Biochemist: The target is bacterial large ribosomal subunit protein uL13.

Target sequence: MKSYMAKPNEVERKWYVVDAEGKTLGRLSSEIATILRGKNKPEFTPHVDTGDFVIVVNAEKVALTGKKLDQSFYTYHTGHPGGLRQVSFRRLLAEKPESLVYNAVKGMLPKTRLGRQMLTKLKVYAGPNHKHEAQQPEALELL

Starting minibinder sequence: GEEEEEELLINVFVFLQLLKEGRSASALSEFVEDNPEYRDEIVDALIDIAEEMGITADELLDFVKDNPDLRRELRAAIRARRHHQ

The two are predicted to dock like this:
Amino acid sequence: MKSYMAKPNEVERKWYVVDAEGKTLGRLSSEIATILRGKNKPEFTPHVDTGDFVIVVNAEKVALTGKKLDQSFYTYHTGHPGGLRQVSFRRLLAEKPESLVYNAVKGMLPKTRLGRQMLTKLKVYAGPNHKHEAQQPEALELL
Amino acid sequence: GEEEEEELLINVFVFLQLLKEGRSASALSEFVEDNPEYRDEIVDALIDIAEEMGITADELLDFVKDNPDLRRELRAAIRARRHHQ
């Protein structure tokens, strides 16, 4: 019988580093969401954020599924005059890889105050370096 | 604004990547409800980006099968484009 129920100020949190290179967006984000929610921890309690911090590096090297994304474009009109816009999926990955990963994880978290709190523990970096050495993060290999 | 519209496109792209990976659409339903002012734009982006990714109308409709309101809107929008074209 579990005799301990986690309280917010008593939760011990680890910091993990995850390398996004070669991982598909859905697999990466699903595993990160599990860690942020704390569902992998024995003290998991649905109303308390028991999750850990996750640092993602190499977000620019995440694997995307689908045909010829390098040359695909989406063209749309805004509601403004002169508002024809064209967005390249290659450009999105090149310029906003952090946003791709961040929003994939966000979509797998609850839309509650608790879920927003969990999301603050996610730190995403396009390249191989991060700014959290002081937290002594542990490398985590995702399956 | 342009920033909000770019974020919308990023999210639609993410959802369609999840479709190609065989994952569920539960987050898409929540996204639509969180952005009611962009509902028509989200529907249009889903259709257009799915076509660019080689996702068929049937695959897209199956992806949202657990959200009857969204599925109905997508079906109507797809048919309206075919009729208009």
């Amino acid at each position: 019988m579990k005799s301990y129920m986690a309280k917010p100020n008593e939760v011990e949190r680890k910091w993990y580093v995850v390398d996004a290179e070669g991982k598909t967006l859905g697999r990466l984000s699903s595993e990160i969401a599990t860690i942020l929610r704390g569902k992998n921890k024995p003290e998991f309690t649905p109303h308390v954020d028991t999750g850990d911090f996750v640092i993602v590096v190499n977000a620019e090297k995440v694997a995307l599924t689908g045909k010829k994304l390098d040359q695909s474009f989406y063209t749309y009109h805004t509601g403004h005059p002169g508002g024809l816009r064209q967005v390249s999926f290659r450009r999105l990955l090149a310029e906003k890889p952090e946003s791709l990963v961040y929003n994939a994880v966000k979509g797998m978290l609850p839309k509650t105050r608790l879920g927003r709190q969990m999301l603050t523990k996610l730190k995403v970096y396009a390249g191989p370096n991060h700014k959290h050495e002081a937290q002594q993060p542990e490398a985590l290999e995702l399956l | 604004g342009e920033e909000e519209e770019e974020e919308l496109l990023i999210n639609v792209f993410v959802f369609l990547q999840l479709l190609k990976e065989g994952r569920s659409a539960s987050a898409l339903s929540e996204f639509v409800e969180d952005n009611p002012e962009y509902r028509d734009e989200i529907v249009d982006a889903l259709i257009d980006i799915a076509e660019e990714m080689g996702i068929t109308a049937d695959e897209l409709l199956d992806f949202v099968k657990d959200n009857p309101d969204l599925r109905r809107e997508l079906r109507a929008a797809i048919r309206a484009r075919r009729h208009h074209q």

Structural biologist: All the complex structures here are predicted, and every effect on binding is computed from their interfaces rather than measured.

Biochemist: The first step is R23Q, in the loop after the binder's first helix. What happens?

Structural biologist: Predicted binding is essentially unchanged. The arginine rests against target G26, and glutamine keeps that contact while also reaching target M108. Elsewhere, binder E7 loses its hydrogen bond to target N103 and binder F13 leaves target L69, so gains and losses may cancel. The starting design remains the current lead.

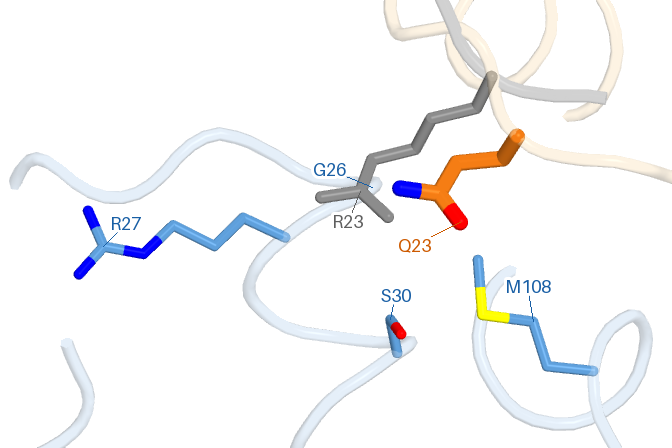
R23Q, with the old side chain in gray, the new one in orange, and target G26, R27, S30 and M108 in blue. Each close-up shows one of several predicted models, with close polar atoms joined by dashes; the discussion ignores those that don't recur across predictions.

Biochemist: What about D34N, in the binder's second helix?

Structural biologist: It ties with the current lead in silico and is not kept. Aspartate only grazes target K111, whereas the neutral asparagine settles against it, apparently to little benefit.

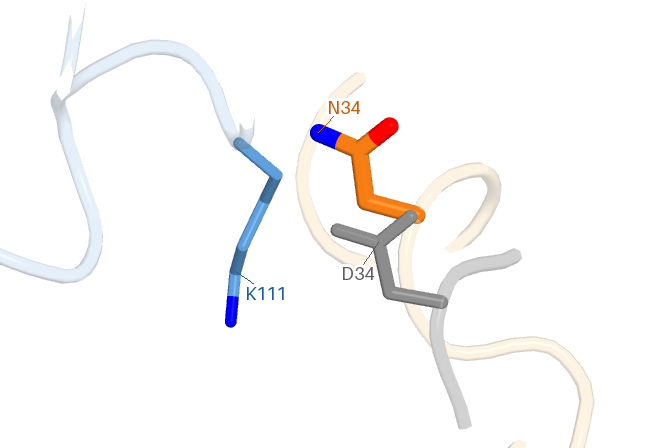
Binder mutation D34N beside target K111.

Biochemist: And M53Y, in its third helix?

Structural biologist: That underperforms in silico and is dropped. Methionine lightly brushes target T65 and K67. The bulkier, stiffer tyrosine may be hard to accommodate, but the mutant cannot be placed reliably on the target, so its contacts offer no explanation.

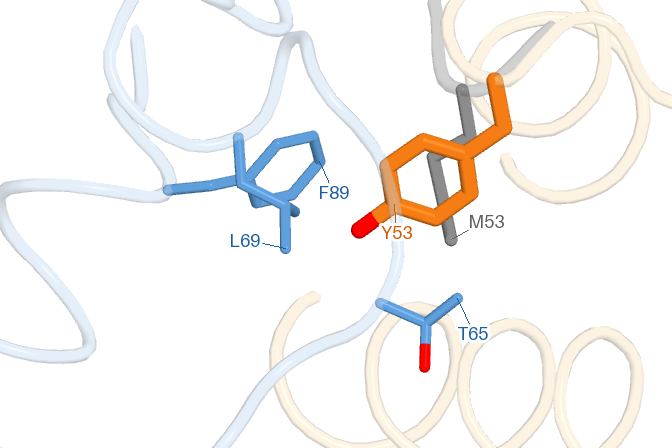
Binder mutation M53Y with target T65, L69 and F89.

Biochemist: How does N11G, in the binder's first helix, fare?

Structural biologist: It is predicted to weaken binding, so asparagine stays. That side chain lies against target N103, while glycine makes no consistent contact. Binder E7 also loses its hydrogen bond to N103, and binder R23 leaves target G26. The lost contacts probably matter, as may glycine's tendency to destabilize helices.

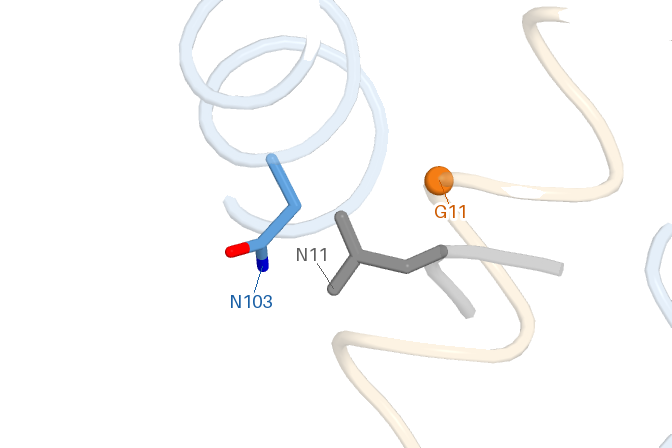
Binder mutation N11G near target N103.

Biochemist: What does E6I do, near the start of that helix?

Structural biologist: It outperforms the starting design in silico and becomes the current lead. Glutamate forms a salt bridge with target K96, while isoleucine only skims target Y76 and L92. However, the binder shifts. Its E7 trades a hydrogen bond to target N103 for packing there and a salt bridge to target K106. Binder I10 gains target A104 and loses target S99, and binder N11 leaves N103. The benefit may come from this new seating more than from isoleucine's own light contacts.

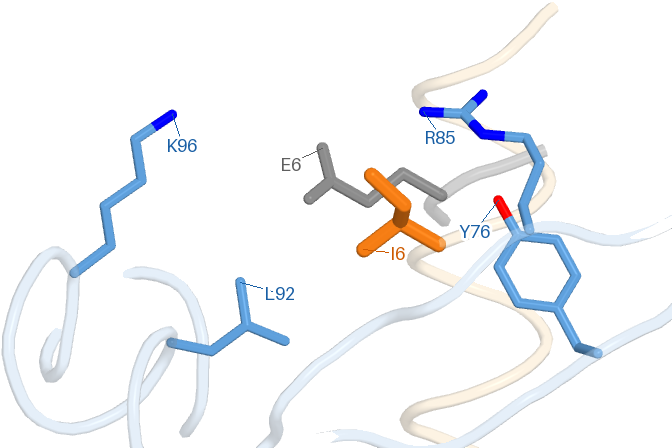
Binder mutation E6I among target Y76, R85, L92 and K96.

Biochemist: With I6 in place, what comes of F13L, midway along the same helix?

Structural biologist: There is no appreciable change in predicted binding, and phenylalanine stays. Its ring touches target L25, L64 and F89, of which the smaller leucine retains only F89. New contacts might compensate: binder L9 also meets F89, and binder D34 gains a backbone hydrogen bond with target K111.

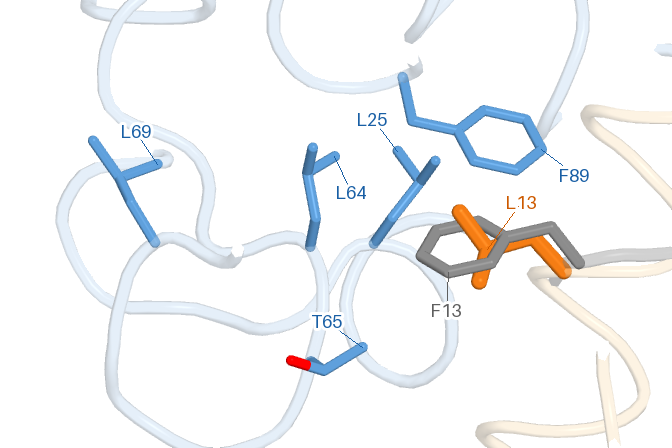
Binder mutation F13L with target L25, L64, T65, L69 and F89.

Biochemist: And F31H, in the binder's second helix?

Structural biologist: It comes out level in silico and is not adopted. Phenylalanine lies against target G107, while histidine hydrogen-bonds to that residue's backbone, and binder Q17 picks up target G26. Glycine leaves its backbone accessible, which may let either kind of ring serve.

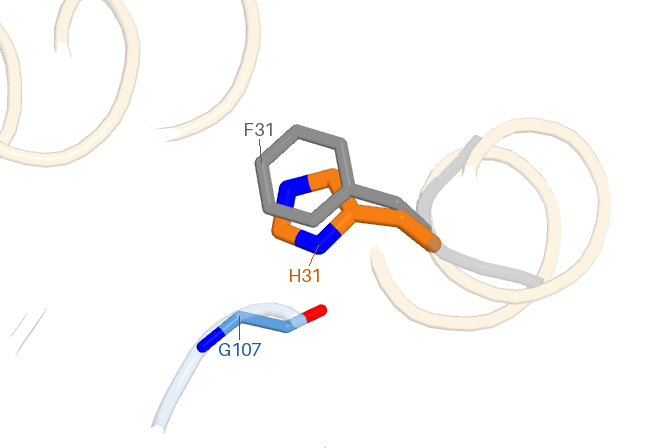
Binder mutation F31H beside target G107.

Biochemist: What does the charge reversal R23E do in the binder's loop?

Structural biologist: Predicted binding holds steady, so the current lead stands. Arginine now hydrogen-bonds to target S30 and forms a salt bridge with target E31, but sits near the positive target R27. Glutamate replaces all this with a salt bridge to R27. With both charges on offer, the target seems able to partner either residue.

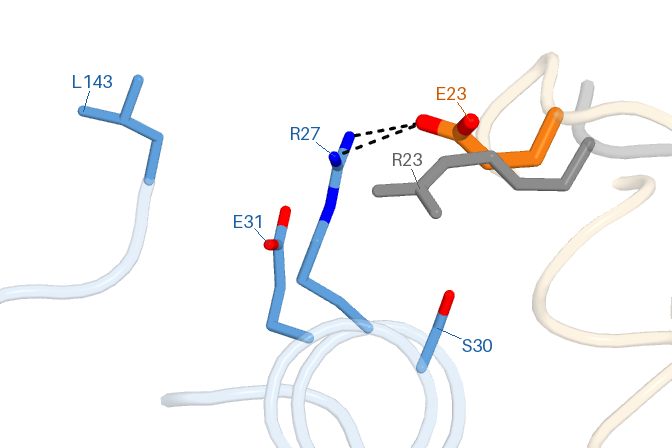
Binder mutation R23E with target R27, S30, E31 and L143.

Biochemist: How about V14A, in the binder's first helix?

Structural biologist: This mutation is predicted to strengthen binding, and it joins E6I in the current lead. Valine presses against target L25, G26 and A104, whereas alanine just brushes target G26, S29, A104 and M108. Binder L18 now reaches target S30, as binder R23 loses its hydrogen bond there. A plausible reading is that space is tight, and a lone methyl group lets the helix settle better.

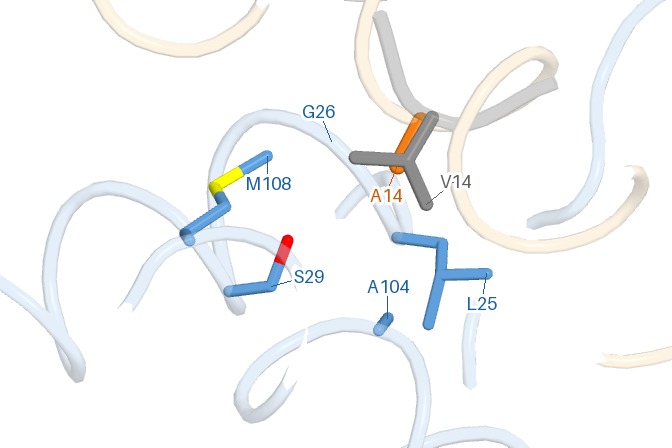
Binder mutation V14A among target L25, G26, S29, A104 and M108.

Biochemist: One helical turn along, what is the result of Q17E?

Structural biologist: It outperforms the current lead in silico and is carried forward. Glutamine already hydrogen-bonds to the backbone of target L25 and G26, and to target T65. Glutamate keeps those bonds, adds the T65 backbone and nestles against that residue, as binder K20 and M53 now do too. A charged carboxylate is a good acceptor for backbone NH groups, which probably suits this site.

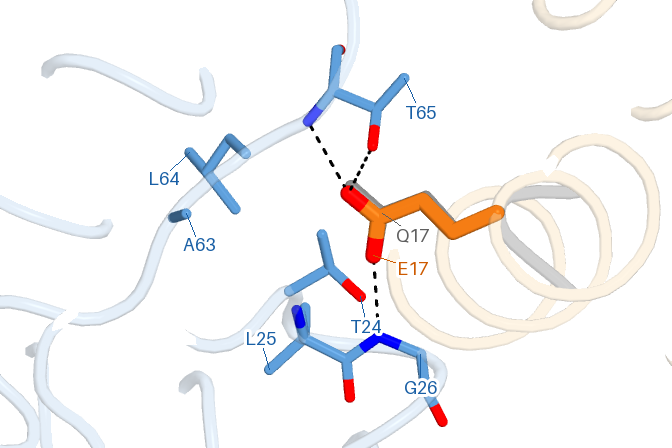
Binder mutation Q17E with target T24, L25, G26, A63, L64 and T65.

Biochemist: The next step is E21R, at the end of that helix. How does it do?

Structural biologist: It underperforms by a wide margin in silico and is discarded. Glutamate hydrogen-bonds to target T24 and lies along target R27. Arginine still touches R27, but loses the hydrogen bond and brings positive charges together. Those costs likely outweigh a backbone hydrogen bond gained between binder D34 and target K111.

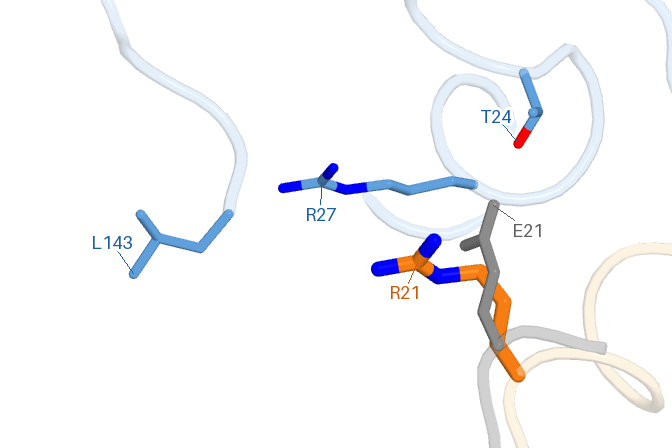
Binder mutation E21R near target T24, R27 and L143.

Biochemist: Returning to binder position 17, what about E17M?

Structural biologist: Binding is predicted to weaken sharply, so glutamate is retained. Methionine makes hydrophobic contact with target L25 and L64, but gives up the hydrogen bonds to target L25, G26 and T65. The binder also moves: its E7 leaves target N103 and K106, its E5 slides from target Y76 to T78, and its I10 gains target K96 and S99. This suggests that the polar network anchors the helix in a way packing cannot replace.

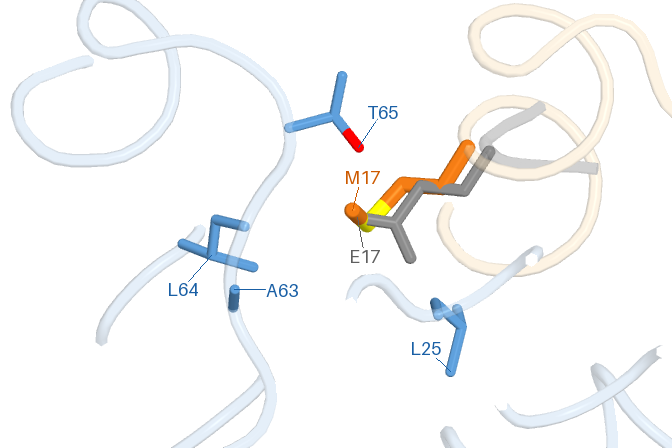
Binder mutation E17M with target L25, A63, L64 and T65, the old binder superimposed on the new pose.

Biochemist: What happens with I10Y, earlier in the same helix?

Structural biologist: In silico it underperforms badly, and isoleucine stays. That side chain fits among target L92, L100, N103 and A104. Tyrosine keeps most of these neighbors but exchanges A104 for target F89, while binder E5 loses target Y76. Such modest changes do not fully explain the drop, though the large ring and its hydroxyl may suit this mostly hydrophobic site poorly.

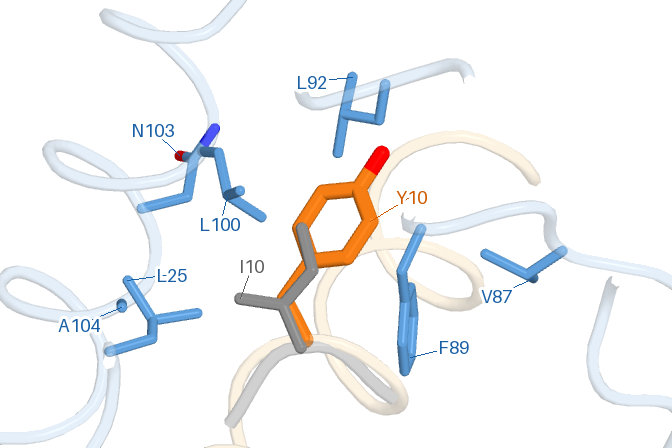
Binder mutation I10Y among target F89, L92, L100, N103 and A104.

Biochemist: And R23T, back in the binder's loop?

Structural biologist: Threonine is predicted to weaken binding and is not kept. Arginine leans on target R27 despite their like charges, and pairs with target E31. Threonine holds no lasting contact. Since glutamine and glutamate both touch the target and are tolerated in earlier designs, reach may matter more here than charge.

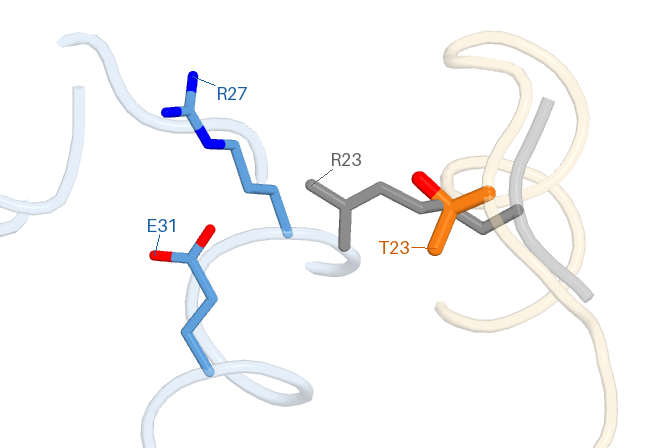
Binder mutation R23T beside target R27 and E31.

Biochemist: What does A14M do in the binder's first helix?

Structural biologist: It heavily underperforms the current lead in silico, so alanine remains. Methionine presses on target G26, S29, A104 and M108, which alanine only grazes. Binder N11 and A27 gain contacts, but the salt bridges from binder R23 and E30 to target E31 and R37 disappear, as does binder D34's hydrogen bond to the target K111 backbone. With valine also trailing alanine, bulk here probably disturbs the fit elsewhere.

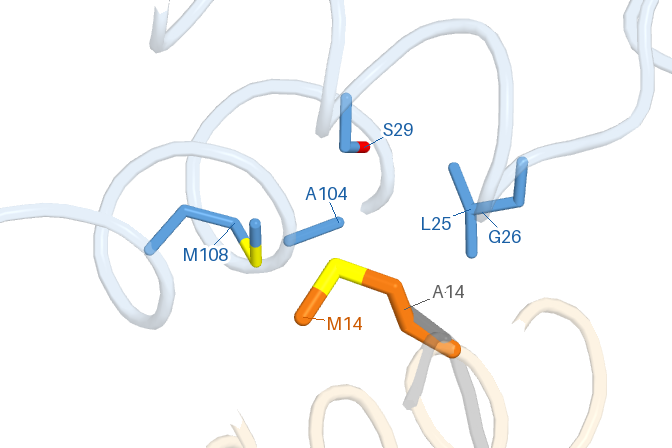
Binder mutation A14M among target L25, G26, S29, A104 and M108.

Biochemist: How does E37S fare, in the loop after the binder's second helix?

Structural biologist: It makes little difference to predicted binding and is left out. Glutamate's salt bridge with target K111 goes, and serine finds no regular partner. Binder E5 and L9 also lose target Y76, and binder K20 loses target T65. The contacts do not explain why these losses are tolerated.

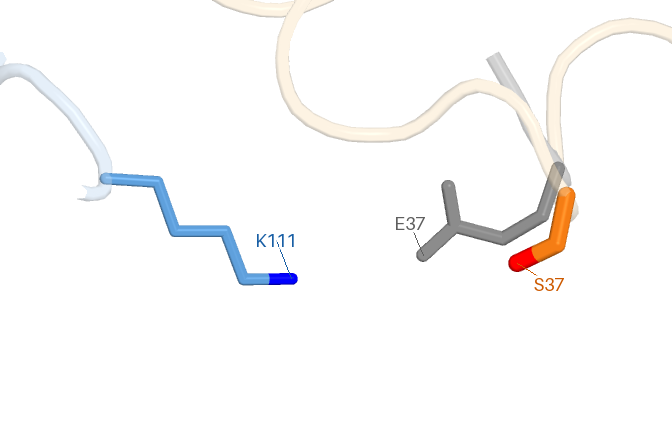
Binder mutation E37S near target K111.

Biochemist: And E7N, in the binder's first helix?

Structural biologist: That matches the current lead in silico without replacing it. Glutamate touches target N103 and forms a salt bridge with target K106. Asparagine keeps the N103 contact and swaps the bridge for a hydrogen bond to N103, perhaps an even trade. Meanwhile, binder A27 gains target M108 and binder M53 loses target T65.

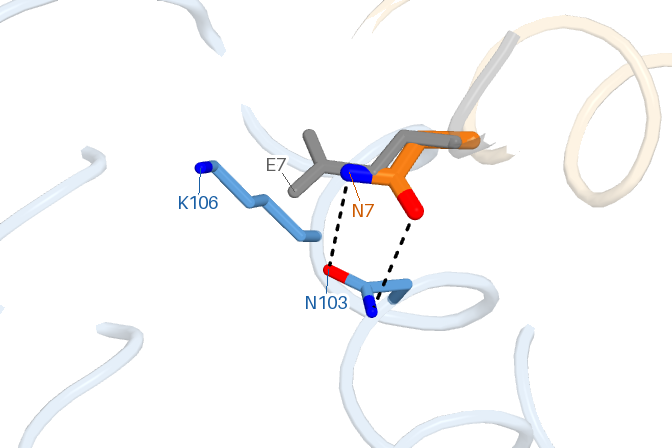
Binder mutation E7N with target N103 and K106.

Biochemist: Which design comes out best overall?

Structural biologist: The one carrying E6I, V14A and Q17E. It far outperforms the starting design in silico, and its interface is predicted with confidence.

Its sequence is: GEEEEIELLINVFAFLELLKEGRSASALSEFVEDNPEYRDEIVDALIDIAEEMGITADELLDFVKDNPDLRRELRAAIRARRHHQ

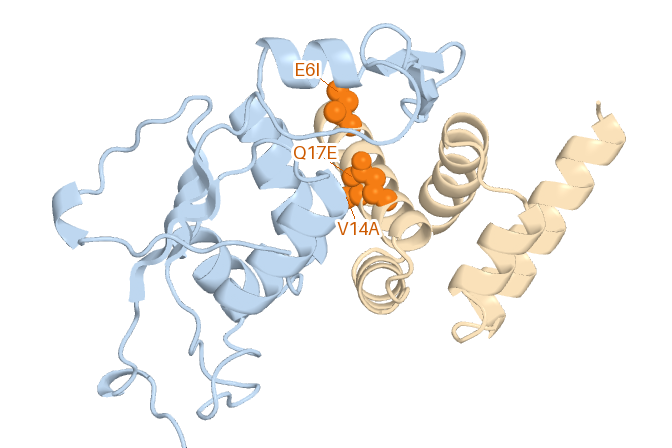
The whole final complex, with the target in pale blue, the binder in pale orange, and the side chains that differ from the start as orange spheres.

Biochemist: So what does this target want from a binder?

Structural biologist: The predictions favor a main helix that combines hydrophobic packing with a polar anchor. Binder position 17 does best as glutamate, hydrogen-bonded to the backbone of target L25, G26 and T65. Binder position 21 favors glutamate over arginine beside target T24 and R27. Along the same binder helix, position 14 favors a small side chain such as alanine, position 10 a compact hydrophobe such as isoleucine, and position 6 isoleucine over glutamate. Binder L9 and F13 cover the hydrophobic patch around target F89, with leucine also tolerated at 13.

Other binder positions look more forgiving. Position 23 seems to need a side chain long enough to reach the target, whatever its charge, and positions 7, 31, 34 and 37 each accept the substitution tried.

The predictions argue against bulk at binder position 14, methionine in place of the anchor at 17, positive charge at 21, tyrosine at 10 or 53, glycine at 11 and threonine at 23. They also favor judging each mutation across the whole interface, because a residue that touches the target less can still give stronger predicted binding.